# Substitutions in a nanobody against an actinomycete NADAR family protein

The site on this NADAR family protein from Actinomycetes is largely helical and mixes hydrophobic side chains with charged and polar ones. A binder has to cover the nonpolar surface while leaving each polar group a partner or access to water. The structures and binding effects described here are all computed, and none is measured.

Target sequence: MEGEVYPSVEHAYWALSAAEAADRTRIRQAPSAREARERGGRARRRADWPRLRLAVMAALLRAKFTQHPALAEVLVSTGEAPISYTGAAESPFWRDAPGGAGRNWTGRLLEVVRAELLLRRSGPVPP

Starting nanobody (VHH): QVQLQESGGGLVQPGGSLRLSCAASGDTDSIFVVGWYRQAPGHQRELVAVKISDGRTRYTESVKGRFTISRDNARKMVYLQMNSLKPEDTAVYYCNAYDEDDVFSLGDPYNYWGQGTQVTVSS

Predicted starting complex, target first:
Amino acid sequence: MEGEVYPSVEHAYWALSAAEAADRTRIRQAPSAREARERGGRARRRADWPRLRLAVMAALLRAKFTQHPALAEVLVSTGEAPISYTGAAESPFWRDAPGGAGRNWTGRLLEVVRAELLLRRSGPVPP
Amino acid sequence: QVQLQESGGGLVQPGGSLRLSCAASGDTDSIFVVGWYRQAPGHQRELVAVKISDGRTRYTESVKGRFTISRDNARKMVYLQMNSLKPEDTAVYYCNAYDEDDVFSLGDPYNYWGQGTQVTVSS
Repeated sequence: MEGEVYPSVEHAYWALSAAEAADRTRIRQAPSAREARERGGRARRRADWPRLRLAVMAALLRAKFTQHPALAEVLVSTGEAPISYTGAAESPFWRDAPGGAGRNWTGRLLEVVRAELLLRRSGPVPP
Repeated sequence: QVQLQESGGGLVQPGGSLRLSCAASGDTDSIFVVGWYRQAPGHQRELVAVKISDGRTRYTESVKGRFTISRDNARKMVYLQMNSLKPEDTAVYYCNAYDEDDVFSLGDPYNYWGQGTQVTVSS
């Protein structure tokens, strides 16, 4: 078994969002991604979090697929299909919602990471 | 939980063949993608081959046409057939598996590795 320093994107996202160091520690120590989200939701948010959260999630998703190349292959295999995230989220900012109300930024960022992975595979075009 | 165990490695001459096996046990019904990785001394572990549950496969360039990944769901086995082996294929080979949720979720990735099996190709 290969251990991860950060257990999940959920752990990292919520820990980085917390204003207080004690809350960041409690979130990192959560035994599961669900518990990390629950602890994170109860913590006081950084004042600048709304401005930062999109860039932070993008960085976390890039790191995930760098650490898990087999998952990157699956992501790439979805071609150009729209990716809709319907999982747990703090708001419709991150997820698709019934009736098309969500902004689906998690899904949109996955599409960006998918495209970036394809770009890296293209490499220099032979002369 | 899924447990993975590699076998089938050994010493072989250049041009030879080996078939690696990966036995899966435990909660295997949710396995969506399987892969083979290898790590040579002094190098980072690299992906060699991937098979997605829909049948699609991908290979690193250095092994295309020589290696074939396959899966026997009834026997809970994953295989890597390695033909036309070269000294640069010398490495410890590992299999791993992920479920469908690991790709698109924000949760803990299913990330189980075995002990590996040594493949040595020498003249």

Residues are numbered sequentially along each chain, not by an antibody scheme, and belong to the binder unless marked as the target's. Each trial modifies the best design so far.

## Trial 1: E100->K + N111->E

In CDR3, E100 has no lasting contact with the target, and N111 only grazes target H68. Substituting both tightens the predicted grip, and the pair is carried forward. K100 still finds no stable partner, and E111 grazes the same histidine, so the contacts do not explain the gain.

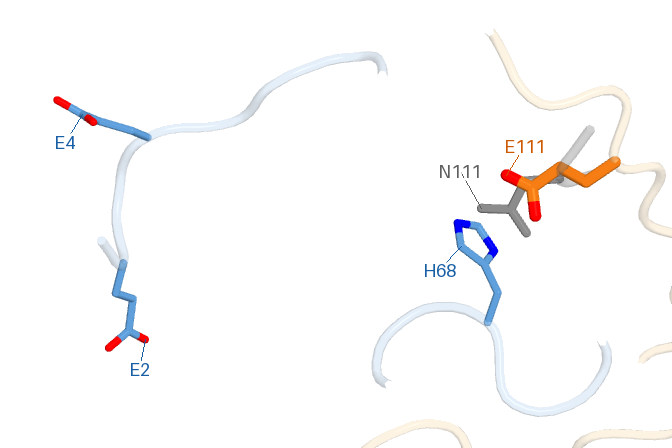
N111->E near target E2, E4 and H68, with the old side chain in gray, the new one in orange and target residues in blue. These views use one predicted model apiece and draw its polar contacts as dashes; only those that persist from model to model count as bonds in the text.

## Trial 2: S105->E + L106->N

The backbone of CDR3 residue S105 hydrogen-bonds to target K64. L106 pairs its backbone with those of target V9 and E10, and rests against both and against target M57, Y85 and T106. The variant is predicted to underperform the best design so far.

The backbone bonds survive and F104 gains target T78, but N106 loses target M57, Y85 and T106. A small amide probably fills this largely hydrophobic pocket poorly, though E105 may contribute.

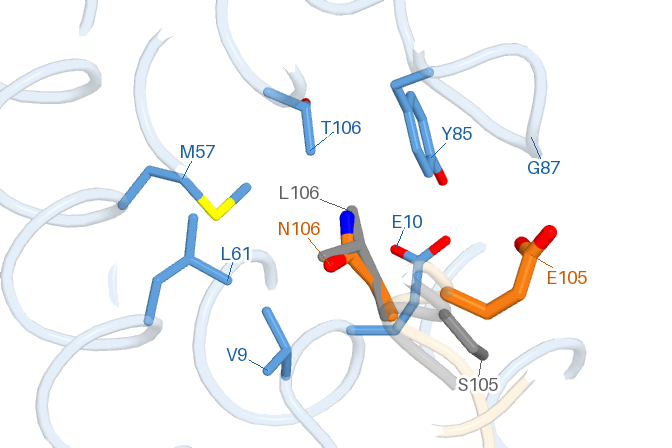
S105->E + L106->N, with target V9, E10, M57, Y85 and T106.

## Trial 3: Y98->I

Y98 in CDR3 lies against target H68, A70 and L71 and hydrogen-bonds to the histidine. The computed verdict on isoleucine is worse. It no longer reaches target H68, while V50 loses target A70 and D102 loses target L71. A shorter, branched side chain apparently cannot cover what the ring does.

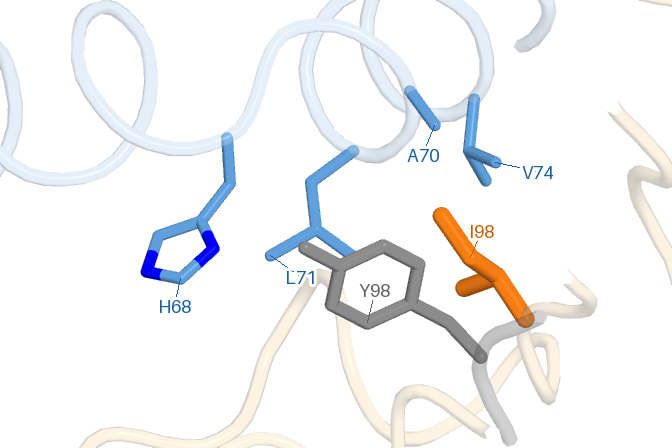
Y98->I beside target H68, A70, L71 and V74.

## Trial 4: V50->M

V50 in CDR2 sits against target A70 and E73. If methionine replaces it, the best design so far is expected to remain the better binder. M50 touches the same residues, and R56 gains a hydrogen bond to target S77. These contacts do not explain the loss, although a longer, flexible chain may be costly to accommodate.

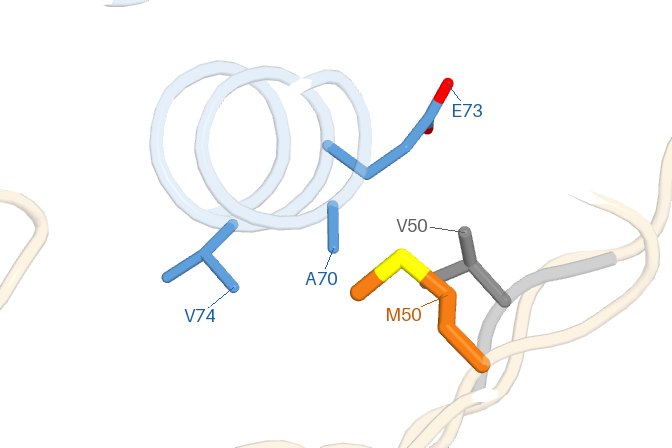
V50->M with target A70, E73 and V74.

## Trial 5: V33->Y + L106->N

V33 in CDR1 touches target V74, and L106 occupies the pocket by target M57 and Y85. Following these substitutions, predicted binding is far weaker. The binder cannot be placed reliably, so its new contacts are unknown. L106->N also appears in the milder setback of trial 2, hinting that tyrosine is too bulky at position 33.

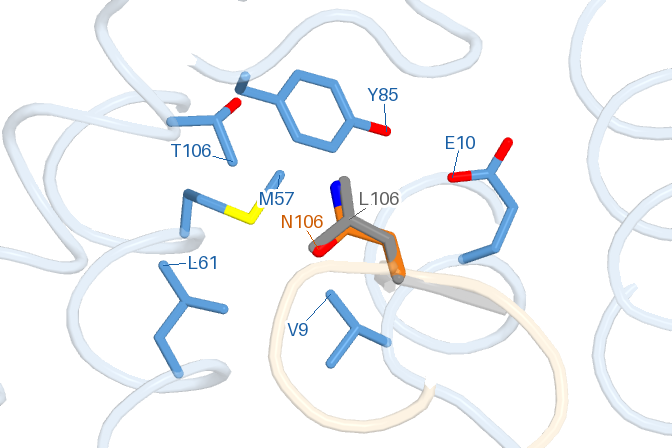
L106->N among target V9, E10, M57, L61 and Y85.

## Trial 6: Y98->F + F104->Y

Y98 covers target H68, A70 and L71 and hydrogen-bonds to the first, while F104 in CDR3 touches target I83. The substitutions leave the predicted grip about as it was and are not kept. F98 loses the hydrogen bond but retains all the packing, and Y104 adds target L110. Together with trial 3, this suggests that the ring at 98 matters more than its hydroxyl, unless Y104 masks a loss.

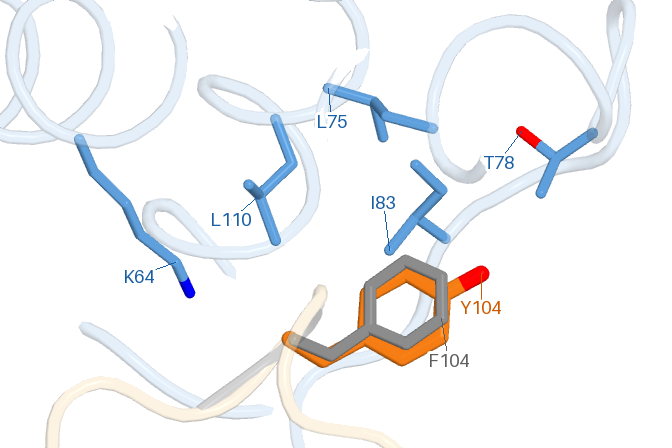
F104->Y near target L75, T78, I83 and L110.

## Trial 7: F32->Y + D108->E

F32 in CDR1 touches target V74. D108 in CDR3 meets target loop residues S32 and A33, hydrogen-bonding to the latter's backbone. This pair is predicted to outperform the best design so far and is carried forward.

Both positions keep their contacts and E108 adds target P7, while L106 loses target M57. Glutamate's extra methylene may fit the loop better, but neither substitution can be credited alone.

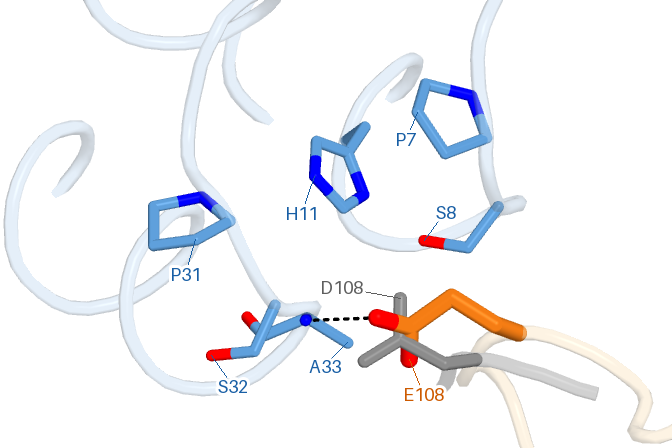
D108->E with target P7, S32 and A33.

## Trial 8: D102->T

D102 in CDR3 leans on target L71 and bonds through its backbone to target K64. The computed verdict is better, and threonine is kept. T102 retains the bond but leaves target L71, while F104 gains target T78 and L106 recovers target M57. Removing a carboxylate from beside a hydrophobic residue may ease the cost of shedding water and let the loop settle.

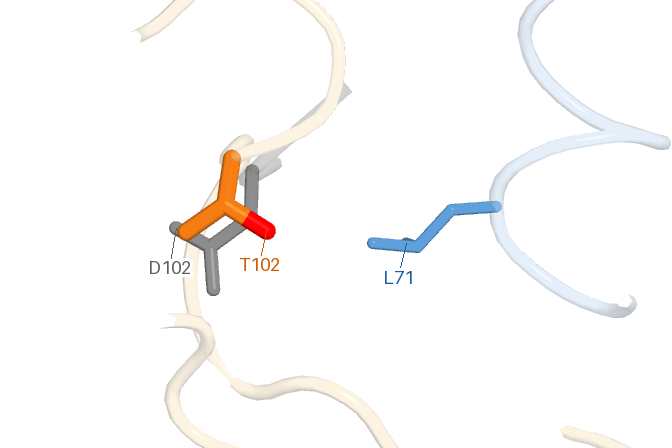
D102->T beside target L71.

## Trial 9: R58->N

R58 in CDR2 lies against target E73 and forms a salt bridge with it, but is also near the positive target R121. With asparagine, the variant is expected roughly to match the best design so far, which stays unchanged. N58 touches and hydrogen-bonds to target E73. Relief from repulsion plausibly offsets the lost salt bridge.

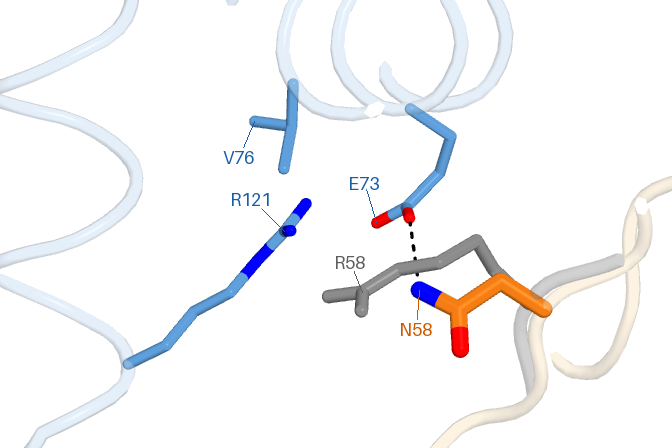
R58->N with target E73, V76 and R121.

## Trial 10: V103->I + E111->T

V103 in CDR3 nestles among target F65, L71, V74 and L75, its backbone bonded to target K64. E111 brushes target H68. Following the substitutions, modelled binding is far weaker.

I103 keeps the bond but loses target F65 and L75, F104 leaves target T78, and T111 has no stable contact. The hollow is probably too tight for an extra carbon, though T111 may share responsibility.

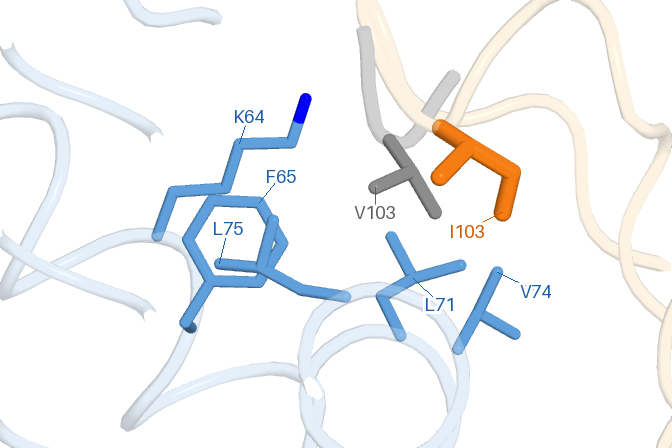
V103->I among target K64, F65, L71, V74 and L75.

## Trial 11: L106->N + E111->N

L106 contacts target V9, E10, M57 and Y85, and E111 skims target H68. Placing asparagine at both positions loosens the predicted grip. N106 keeps its backbone bonds but loses target M57 and Y85, and F104 loses target T78. N111 still skims the histidine, so lost hydrophobic packing is the likelier cause, as in trial 2.

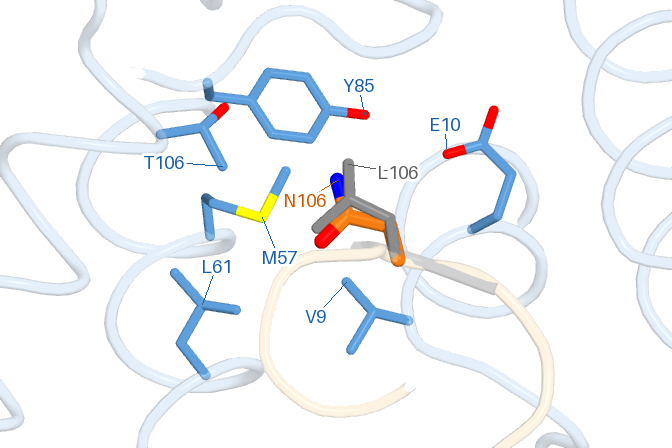
L106->N with target V9, E10, M57 and Y85.

## Trial 12: Y32->A + V50->F

Y32 rests on target V74, and V50 on target A70 and E73. This variant is predicted to fall far short of the best design so far.

A32 loses contact with the target. F50 adds target P69, and V33, I52 and T102 also gain contacts. However, framework residues Y37 and L47 both lose target P69, and Y37 loses its hydrogen bond to the target A70 backbone. The new ring may wedge the framework away, on top of any cost from truncating Y32.

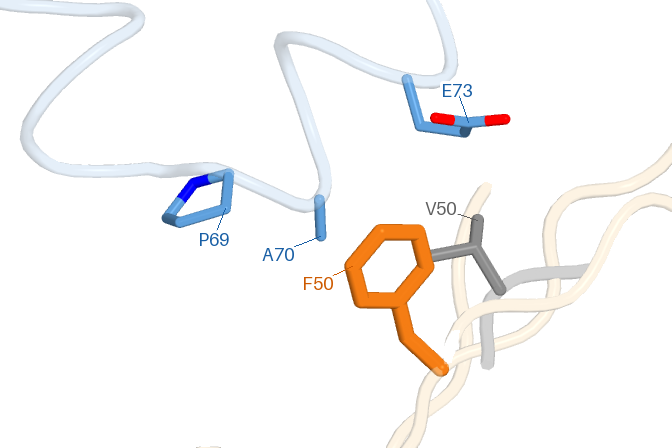
V50->F beside target P69, A70 and E73.

## Trial 13: L106->F

L106 is surrounded by target V9, E10, M57 and Y85. The computed verdict on phenylalanine is far worse. F106 keeps the backbone bonds and trades target M57 for target L61 and T106, while F104 shifts from target T78 to target L110. Hydrophobicity alone seems insufficient, since the rigid ring probably fits only by displacing the loop.

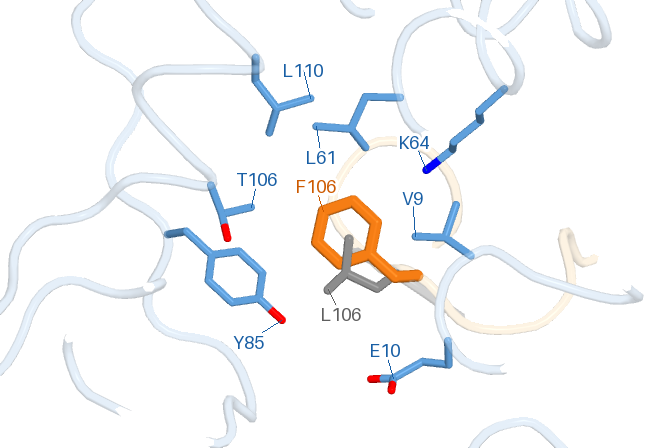
L106->F among target V9, E10, L61, Y85 and T106.

## Trial 14: I52->R + T102->S

I52 in CDR2 touches target V74, and the T102 backbone bonds to target K64. If both are replaced, the best design so far is expected to be much the better binder.

R52 retains target V74 and adds hydrogen bonds to target S77. S102 keeps its bond and touches target L71, and Y37 gains packing against target A70, but F104 loses target T78 and L106 its packing against target E10. A charge beside hydrophobic surface, the loss of threonine's methyl, or both may outweigh the new bonds.

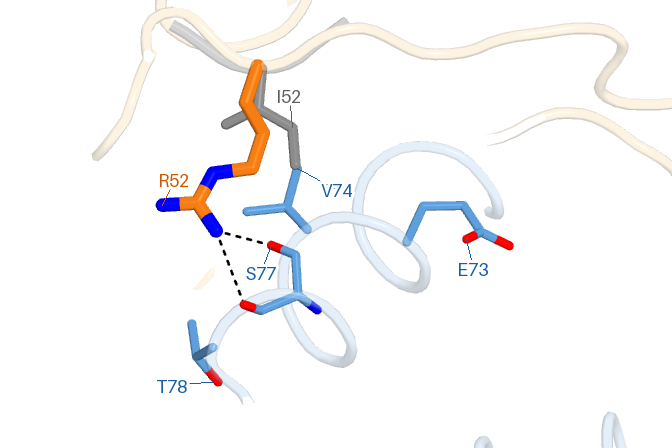
I52->R with target E73, V74, S77 and T78.

## Trial 15: V50->I + E111->N

V50 meets target A70 and E73, while E111 lightly touches target H68. Following these substitutions, the binder is predicted to bind more weakly. Both new residues keep those contacts, but Y37 loses target P69, as in trial 12. Crowding at position 50 would fit all three larger residues tried there, though reverting position 111 may also matter.

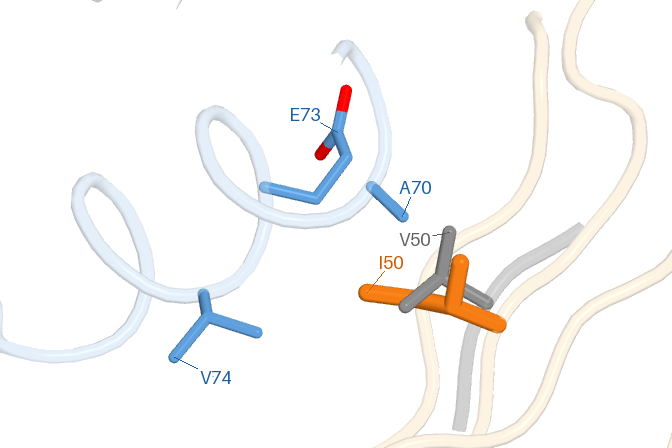
V50->I near target A70, E73 and V74.

## Trial 16: R58->F + L106->Q

R58 forms its salt bridge with target E73, and L106 reaches target M57 and Y85. Replacing both greatly loosens the predicted grip. F58 touches the glutamate without offering a polar partner, unlike N58 earlier. Q106 keeps the backbone bonds but loses target M57 and Y85, and F104 leaves target T78. Either substitution could contribute.

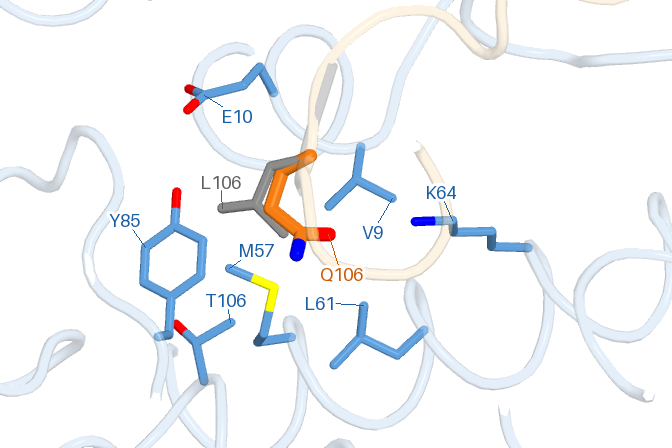
L106->Q among target V9, E10, M57, L61 and Y85.

## Trial 17: D29->S

D29 in CDR1 makes no persistent contact with the target. The serine variant is predicted to be about level with the best design so far and is not kept. S29 also lacks a partner, which probably explains the indifference.

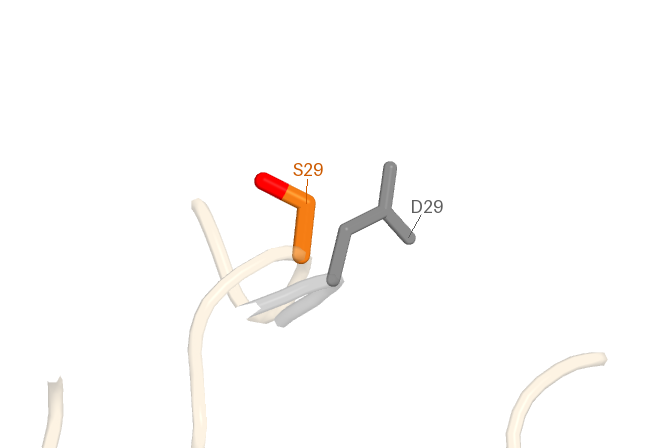
D29->S, with no target residue near enough to draw.

## The final design and what the target favors

The best design overall comes from trial 8 and carries F32->Y + E100->K + D102->T + D108->E + N111->E. It is predicted to bind far better than the starting nanobody, with a confidently modelled interface.

Final sequence: QVQLQESGGGLVQPGGSLRLSCAASGDTDSIYVVGWYRQAPGHQRELVAVKISDGRTRYTESVKGRFTISRDNARKMVYLQMNSLKPEDTAVYYCNAYDKDTVFSLGEPYEYWGQGTQVTVSS

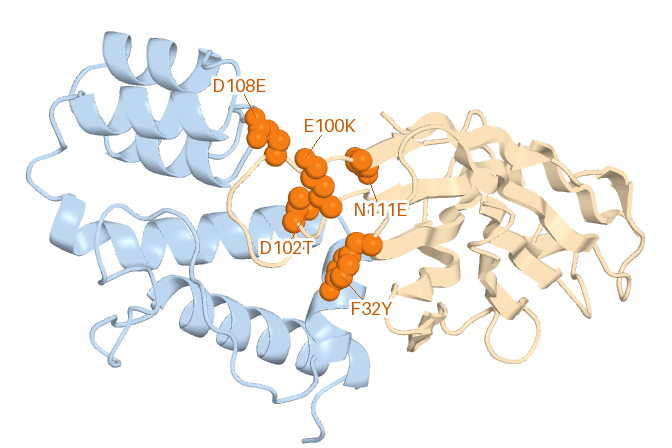
The final complex, with the target in pale blue, the binder in pale orange and side chains that differ from the start as orange spheres.

The predictions favor a CDR3 that combines backbone hydrogen bonds to target K64, V9 and E10 with closely fitted hydrophobic side chains. That means leucine at 106 against target M57 and Y85, probably valine at 103 against target F65 and L75, and aromatic rings at 98 and 104. Threonine is preferred to aspartate at 102. Y32 with E108, and K100 with E111, are supported only as pairs.

Along the target helix from P69 to V74, the predictions favor a compact valine at 50, with framework Y37 and L47 left in contact. They lean toward keeping V33 and I52, and position 58 accepts arginine or asparagine as a polar partner for target E73.

They disfavor larger residues at 50, phenylalanine at 106 and removal of the ring at 98. Paired substitutions also caution against amides at 106, extra bulk at 33 or 103, and arginine at 52. Added contacts alone are a poor guide here, because several variants gain them while disturbing their neighbors and are predicted to bind worse.